# Nanobody recognition of a SnoaL-like domain-containing protein

The site studied on this SnoaL-like domain-containing protein from Mycobacteriaceae posed a problem of mixed chemistry. It combined nonpolar side chains with an arginine cluster and an acidic stretch, so a binder had to cover hydrophobic surface without leaving buried charges unpaired. All structures and binding outcomes described here were computed, and none was measured.

Target sequence: MPVIDVDQLDDVANRLFGAIERGDRAAVAALWSEDVRVWHSGDPRDNDRARALRVIDWFIDATAQRHYEILERQFFDGGFVQQHIVHATGRDGAQIDLRVCIVIKVGADGLITRVDEYFDPEDIAPLLDQVGT

Starting nanobody (VHH): QVQLVETGGGLVQPGGSLRLSCTASGFTDSSFLENWVRQAPGKGLEWLSSITSRSGKKLYADSVKGRFTISRDNAKNTLYLQMNSLQPDDTAVYFCAKSYFFFIRDDFDYWGQGTQVTVSS

Predicted complex (target, then binder):
Amino acid sequence: MPVIDVDQLDDVANRLFGAIERGDRAAVAALWSEDVRVWHSGDPRDNDRARALRVIDWFIDATAQRHYEILERQFFDGGFVQQHIVHATGRDGAQIDLRVCIVIKVGADGLITRVDEYFDPEDIAPLLDQVGT
Amino acid sequence: QVQLVETGGGLVQPGGSLRLSCTASGFTDSSFLENWVRQAPGKGLEWLSSITSRSGKKLYADSVKGRFTISRDNAKNTLYLQMNSLQPDDTAVYFCAKSYFFFIRDDFDYWGQGTQVTVSS
Repeated sequence: MPVIDVDQLDDVANRLFGAIERGDRAAVAALWSEDVRVWHSGDPRDNDRARALRVIDWFIDATAQRHYEILERQFFDGGFVQQHIVHATGRDGAQIDLRVCIVIKVGADGLITRVDEYFDPEDIAPLLDQVGT
Repeated sequence: QVQLVETGGGLVQPGGSLRLSCTASGFTDSSFLENWVRQAPGKGLEWLSSITSRSGKKLYADSVKGRFTISRDNAKNTLYLQMNSLQPDDTAVYFCAKSYFFFIRDDFDYWGQGTQVTVSS
């Protein structure tokens, strides 16, 4: 089977988190396979592509600024694990600093096939007022 | 098996008050959000209020802010909605719902069966 190398995995990671920082929804969607599955802490289910993109849309809509502080990125065959802090400012000025461990798997075609994101869901609470009453 | 059960609905006159209760059983961990939602006759679902399970942050829809109060008794594993100044357009089936994830408006993981609230003379 073709093996995606570390430089390609690193490029996928940079493009994903950069796209989220910019609020570029189309760039995020373009990185995900049609069969991608995404799980987040607290969610009892795997999300399909459509639902996972709604989570991204919510995060972008709830925030005025987003910045990923990368603490560590480690590669394994077909993926990577990353520890980071997401610094985000809500539209009313609320600040969150969300400490995350994320595991991402990437297919040979360079598209993301699996995301598992681990964090404390209560840390997101300041953003709950930011999007649509 | 997990279960949410609402109680406290009924018939009340305009201007009256009711307190709804939602008792949870069978859950092995805390959800992220606990919610009240209603559905008036012939209408869609309307989110009313949420409370975060650990920090206790409370959120309200503009339509009920100042009249409704969400609260939780952790010892009884019970969610409450105190409804004051009720009017006929508050007539609806009221549901409690739990979310393990932060899609708070229309993507709840567990629902109760609902309790009818009717506000009329």

Residues are numbered sequentially along each chain rather than by an antibody scheme. In the starting model, the binder's CDR2 lay along target residues D120 to D129, and its F32, in CDR1, covered nonpolar members of that stretch. CDR3 presented aromatic rings to the region of target H40, V55 and W58, and aspartates to target R45, R51 and R54.

Step 1. With S55G in place, the target was predicted to be engaged about as well as by the starting design, which remained the current lead. The CDR2 serine had hydrogen-bonded to target E122 through both backbone and side chain, whereas glycine made no lasting contact. Those bonds apparently contributed little, perhaps because water could replace them.

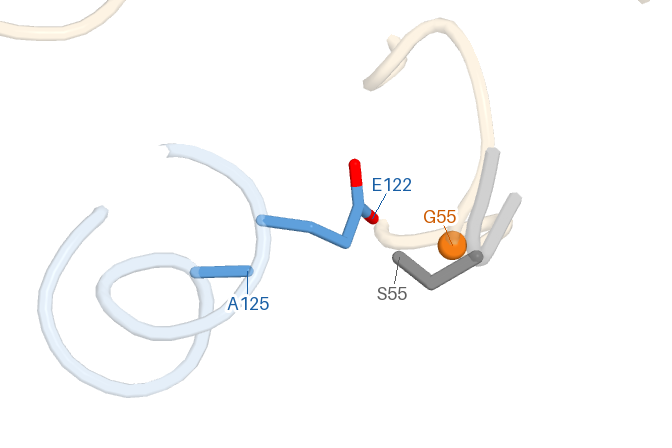
S55G near target E122 and A125, with the old side chain in gray, the new in orange and target residues in blue. Here and below, any dashes link polar atoms that lie close in one sampled model; the text counts only contacts that most of the models share.

Step 2. Applied to the starting binder, F32Y/S55G/F101I/I104F was predicted to benefit binding, and the variant became the current lead. The pose shifted. Binder residue 101 left target H40 and V55 for P121, I124 and L128, a nonpolar patch well suited to isoleucine, while binder residue 32 moved from that patch to target P44. In CDR3, F104 reached target W58, where isoleucine had lacked a stable partner. The gain could not be assigned to any single edit.

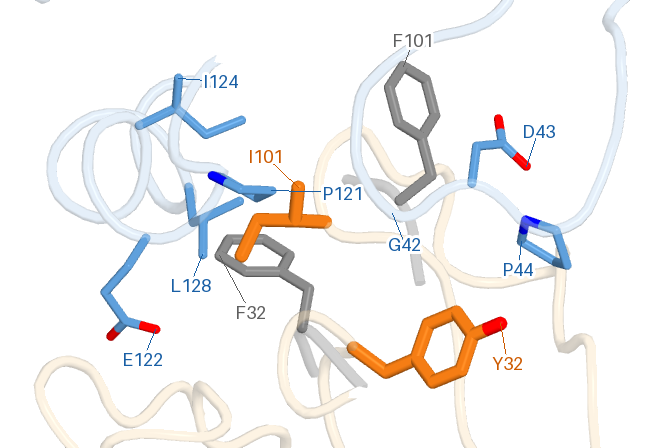
F101I and F32Y with target G42, D43, P44, P121, E122, I124 and L128.

Step 3. For Y100S/F104S, the finding was that predicted binding held steady, and the current lead was retained. Binder Y100 had lain along target H40 to D43 and hydrogen-bonded to the S41 backbone, whereas serine bonded to target D43. Binder S104 lost the ring's contact with target W58. Either both rings were dispensable or the new contacts offset their removal.

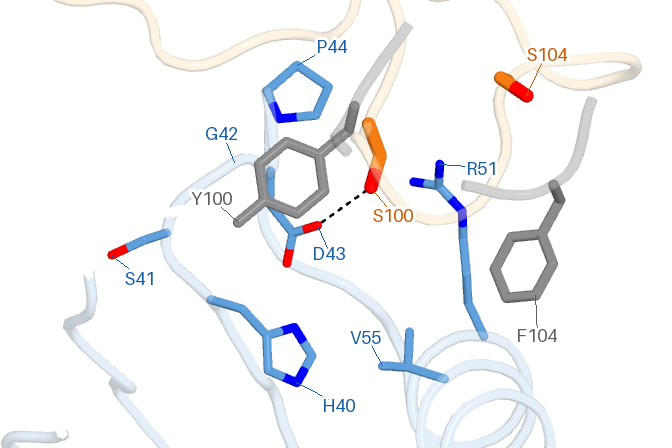
Y100S and F104S with target H40 to P44, R51 and V55.

Step 4. There was reason to expect that Y100N left binding neither stronger nor weaker, and it was not adopted. In a shifted pose, asparagine only grazed target D43, P44 and nearby residues in place of the tyrosine's close fit. Target E122 lost a hydrogen bond from binder T52 but gained one from binder Y32, suggesting that the interface could compensate by rearranging.

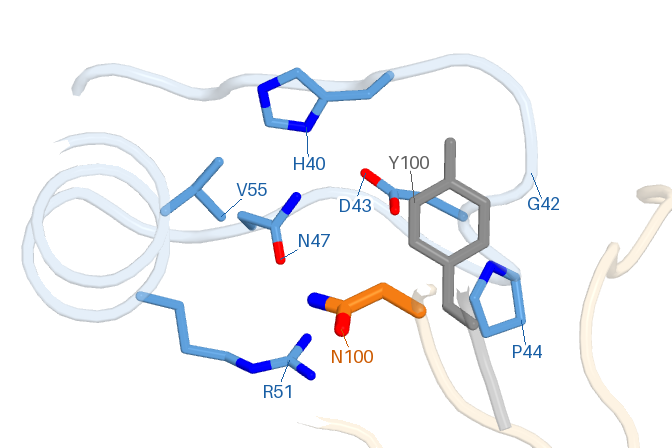
Y100N among target H40, G42, D43, P44, N47, R51 and V55.

Step 5. With F103V in place, the target was engaged less well in the prediction than by the current lead, so phenylalanine stayed. This CDR3 ring had merely brushed target R54, and valine found no persistent partner. So small a change in contacts did not explain the loss.

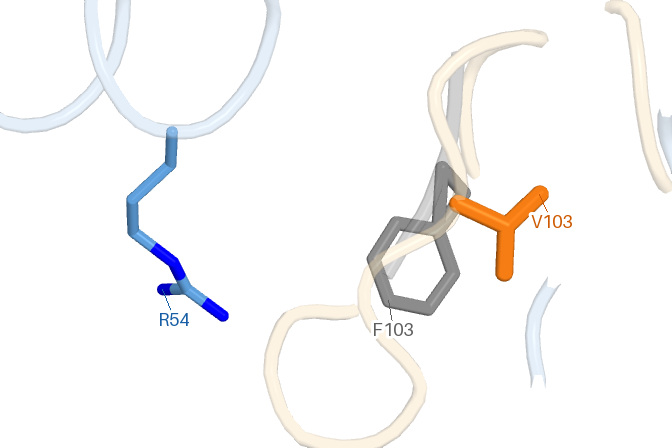
F103V beside target R54.

Step 6. Applied to the current lead, Y100S/D107E was predicted to be beneficial, and both edits were carried forward. Binder S100 again traded the tyrosine's loop contacts for a hydrogen bond to target D43. Binder D107 had formed salt bridges with target R45 and R51, whereas glutamate paired with target R51 and R54. Its extra methylene may have placed the charge better among the arginines, although this step did not separate the edits.

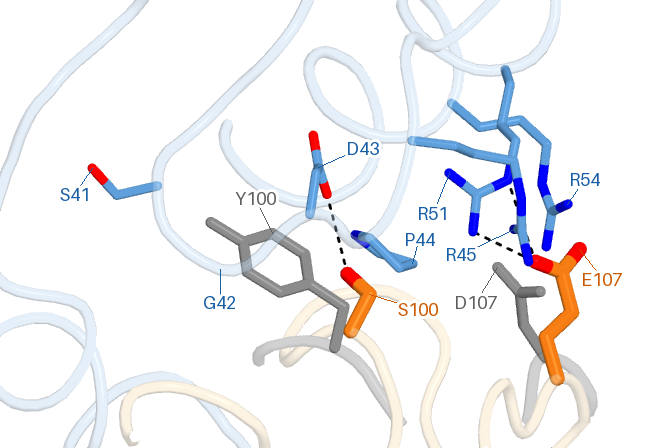
Y100S and D107E with target S41 to R45, R51 and R54.

Step 7. For R54Y/G55P/G56Y/F104V, predicted binding deteriorated sharply, and the set was discarded. Binder Y54 offered target D120 a hydrogen bond in place of a salt bridge, and binder Y56 lost the glycine's backbone bond to target E122. Binder P55 added packing from target P121 to L128, while binder V104 gave up a faint contact with L128. Lost charge pairing and a stiffer CDR2 were both plausible causes.

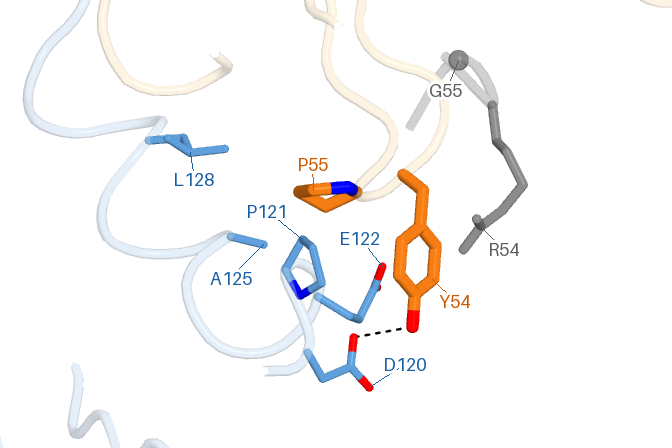
R54Y and G55P with target D120, P121, E122, A125 and L128, the old binder superimposed on the new pose.

Step 8. E107W was expected to make binding weaker, and it was not kept. Tryptophan rested against target R51 and R54 but could not reproduce the glutamate's salt bridges. Hydrogen bonds from binder T52 and R54 to target E122 also disappeared. Although aromatic rings can stack with arginine, this cluster appeared to prefer a countercharge.

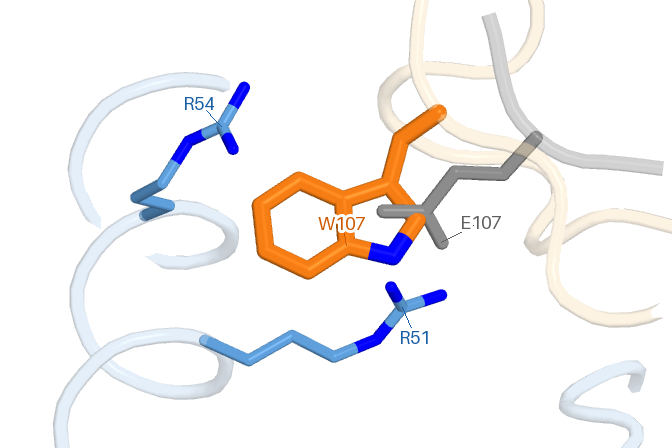
E107W beside target R51 and R54.

Step 9. With T52H/G55N/K57W/F102N in place, predicted engagement was far poorer than for the current lead, which stood. Previously, binder T52 had hydrogen-bonded to target E122, which binder G55 skimmed, and binder K57 had paired with target D129. Binder F102 had nestled among target H40, V55, W58, F119 and I124. The variant could not be placed reliably, so its contacts were unknown. A small amide would suit that largely nonpolar surface poorly, but any of the edits could have contributed.

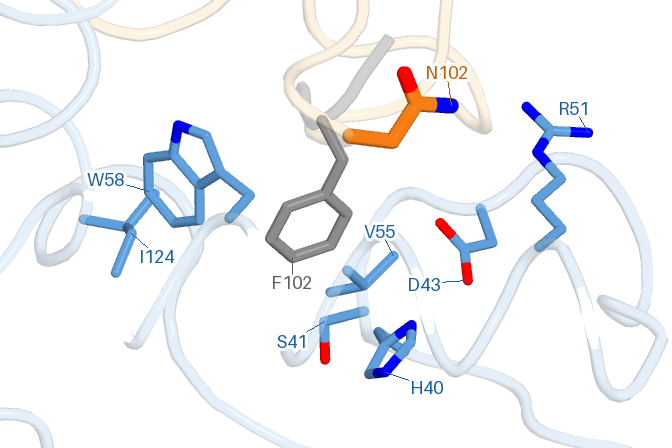
F102N with target H40, S41, D43, R51, V55, W58 and I124.

Step 10. Introduced into CDR2, S53P was predicted to benefit binding, and it joined the current lead. Serine had made only glancing contact with target E122, and proline did little more at target P121 and E122. Elsewhere, binder R54 gained a salt bridge to target D123 and binder L33 met target L128, although some CDR3 contacts lapsed, including the bridge from binder D106 to target R54. Proline restricts the backbone and may have acted indirectly by favoring a useful loop shape.

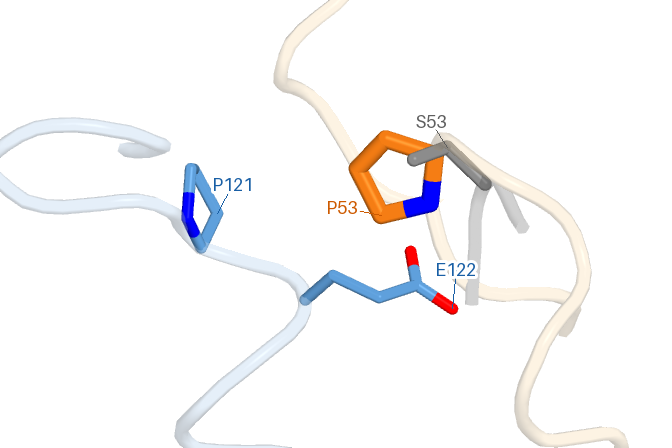
S53P beside target P121 and E122.

Step 11. The result for R54Q/G56S/L59N/S100G was a large decline in computed binding, and none of the edits was retained. As the pose shifted, binder Q54 kept its backbone bond to target E122 but lacked the arginine's salt bridges to target D120 and D123. Binder N59 scarcely reached target L128 and D129, which leucine had covered, and binder G100 lost the bond to target D43. An added hydrogen bond from binder S56 to target E122 evidently did not compensate.

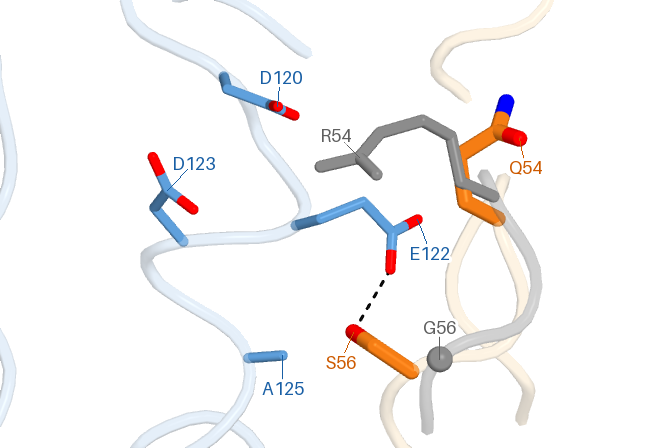
R54Q and G56S with target D120, E122, D123 and A125.

Step 12. There was reason to expect that G55R/G56D/F102L/F108T made binding much weaker, and the variant was set aside. Binder R55 gained salt bridges to target D120 and D123, but binder D56 lost the backbone bond to target E122. Binder L102 retained target H40 and V55 while losing D43 and W58, and binder T108 lost a marginal contact with target R45. Poorer filling by leucine, or an acid placed near acidic surface, may have outweighed the new pairing.

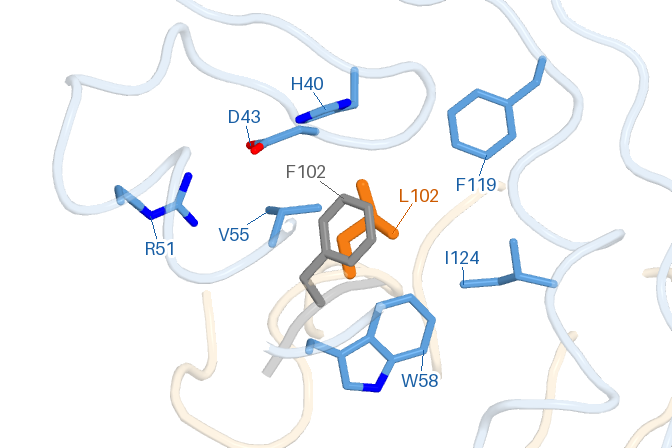
F102L among target H40, D43, R51, V55, W58, F119 and I124.

Step 13. With S31Q in place, modelled engagement was about equal to that of the current lead, which was unchanged. The CDR1 serine had lightly touched target G42 and P121, and the longer glutamine settled against P121. This closer contact seemed too minor to matter.

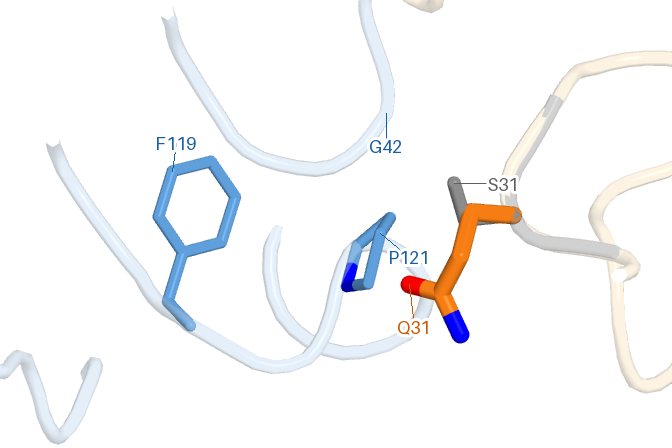
S31Q near target G42, F119 and P121.

Step 14. Applied at the same position, S31N was predicted to be neutral for binding, and serine was kept. Asparagine also replaced the serine's light contacts with packing against target P121. The position thus appeared indifferent among these uncharged polar side chains.

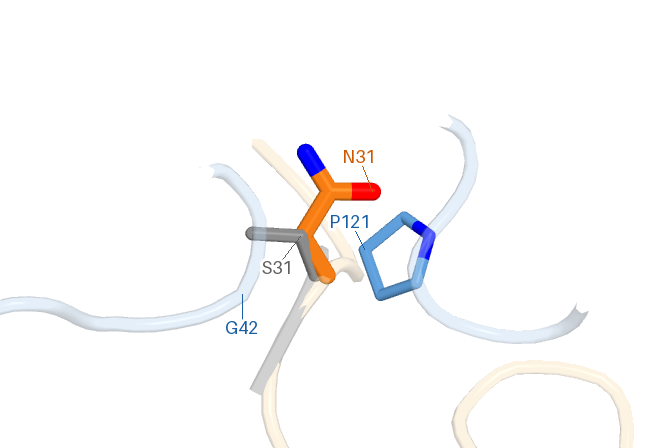
S31N near target G42 and P121.

Step 15. For F103L, predicted binding deteriorated, and the edit was dropped. In the current lead, binder F103 now lay against target R51, R54 and V55. Leucine preserved these contacts and added target W58, so its own contacts did not explain the decline, though packing shifted elsewhere, with binder Y32 and S100 easing off target D43. Taken with F103V, this suggested that a flat ring supported the interface in a way that branched aliphatic groups did not.

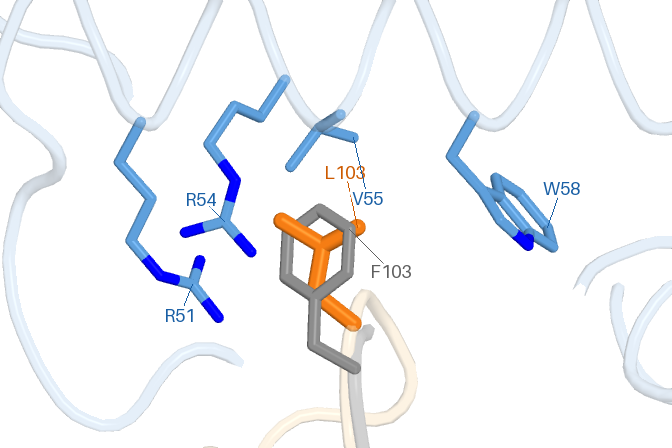
F103L with target R51, R54, V55 and W58.

Step 16. E107D was expected to weaken binding, and glutamate remained. In the current lead it formed salt bridges with target R45, R51 and R54, whereas aspartate reached only R45 and R51. Because the charge was unchanged, this reversion pointed to side-chain length and supported a contribution from D107E in step 6.

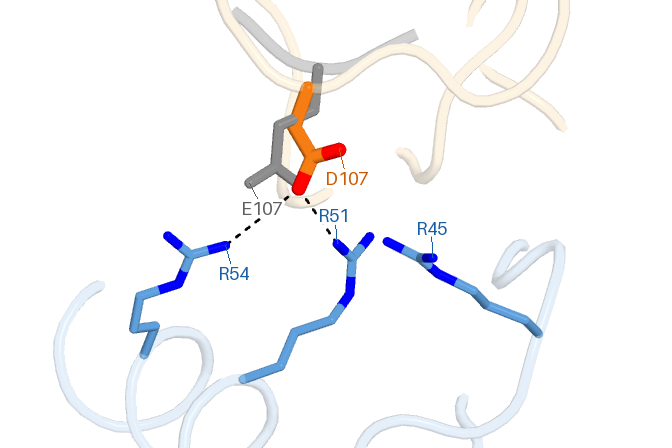
E107D beside target R45, R51 and R54.

Step 17. With K57M/L59Y/S100D/R105Q in place, the target was predicted to be engaged far less well than by the current lead, and the edits were rejected. Binder M57 still touched target A125 but lost the salt bridge to D129. Binder Y59 kept target L128 and bonded to the A125 backbone, while binder Q105 lost the hydrogen bond to target T133. Binder D100 paired with target R51 but set a negative charge beside target D43, the serine's former partner. Poorer charge matching was a plausible cause, though no edit was isolated.

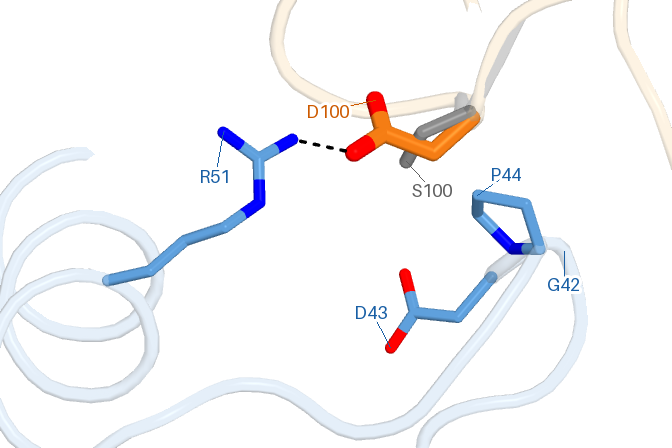
S100D with target G42, D43, P44 and R51.

The best design overall emerged from step 10 and carried F32Y/S53P/S55G/Y100S/F101I/I104F/D107E. It was predicted to bind far better than the starting nanobody, and its interface was modelled with confidence.

Final sequence: QVQLVETGGGLVQPGGSLRLSCTASGFTDSSYLENWVRQAPGKGLEWLSSITPRGGKKLYADSVKGRFTISRDNAKNTLYLQMNSLQPDDTAVYFCAKSSIFFFRDEFDYWGQGTQVTVSS

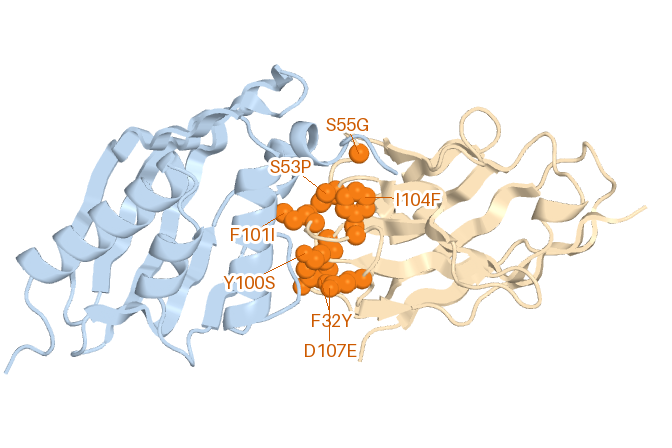
The final complex, with the target in pale blue, the binder in pale orange and side chains that differ from the start as orange spheres.

Overall, the predictions favored a binder that combined hydrophobic CDR3 packing with a countercharge for each charged region. Single edits gave the firmest evidence: glutamate at binder position 107 to span target R45, R51 and R54, phenylalanine at 103 against target R51, R54 and V55, and proline at binder position 53, probably to shape CDR2. Combined edits and modelled contacts more tentatively supported nonpolar binder I101 against target F119, P121 and I124, aromatic F102 against target H40, V55 and W58, and binder L59 against target L128. They likewise supported basic binder R54 and K57 facing target D120, D123 and D129, with the backbone of binder G56 bonding to target E122.

The predictions disfavored shortening or neutralizing the acid at binder position 107 and replacing the ring at 103 with valine or leucine. Less certainly, they argued against removing CDR2's positive charges, shrinking binder F102 or placing an acid beside target D43. Binder position 31 tolerated small or medium polar residues and position 100 accepted tyrosine, asparagine or serine, but additional contacts alone did not assure stronger predicted binding.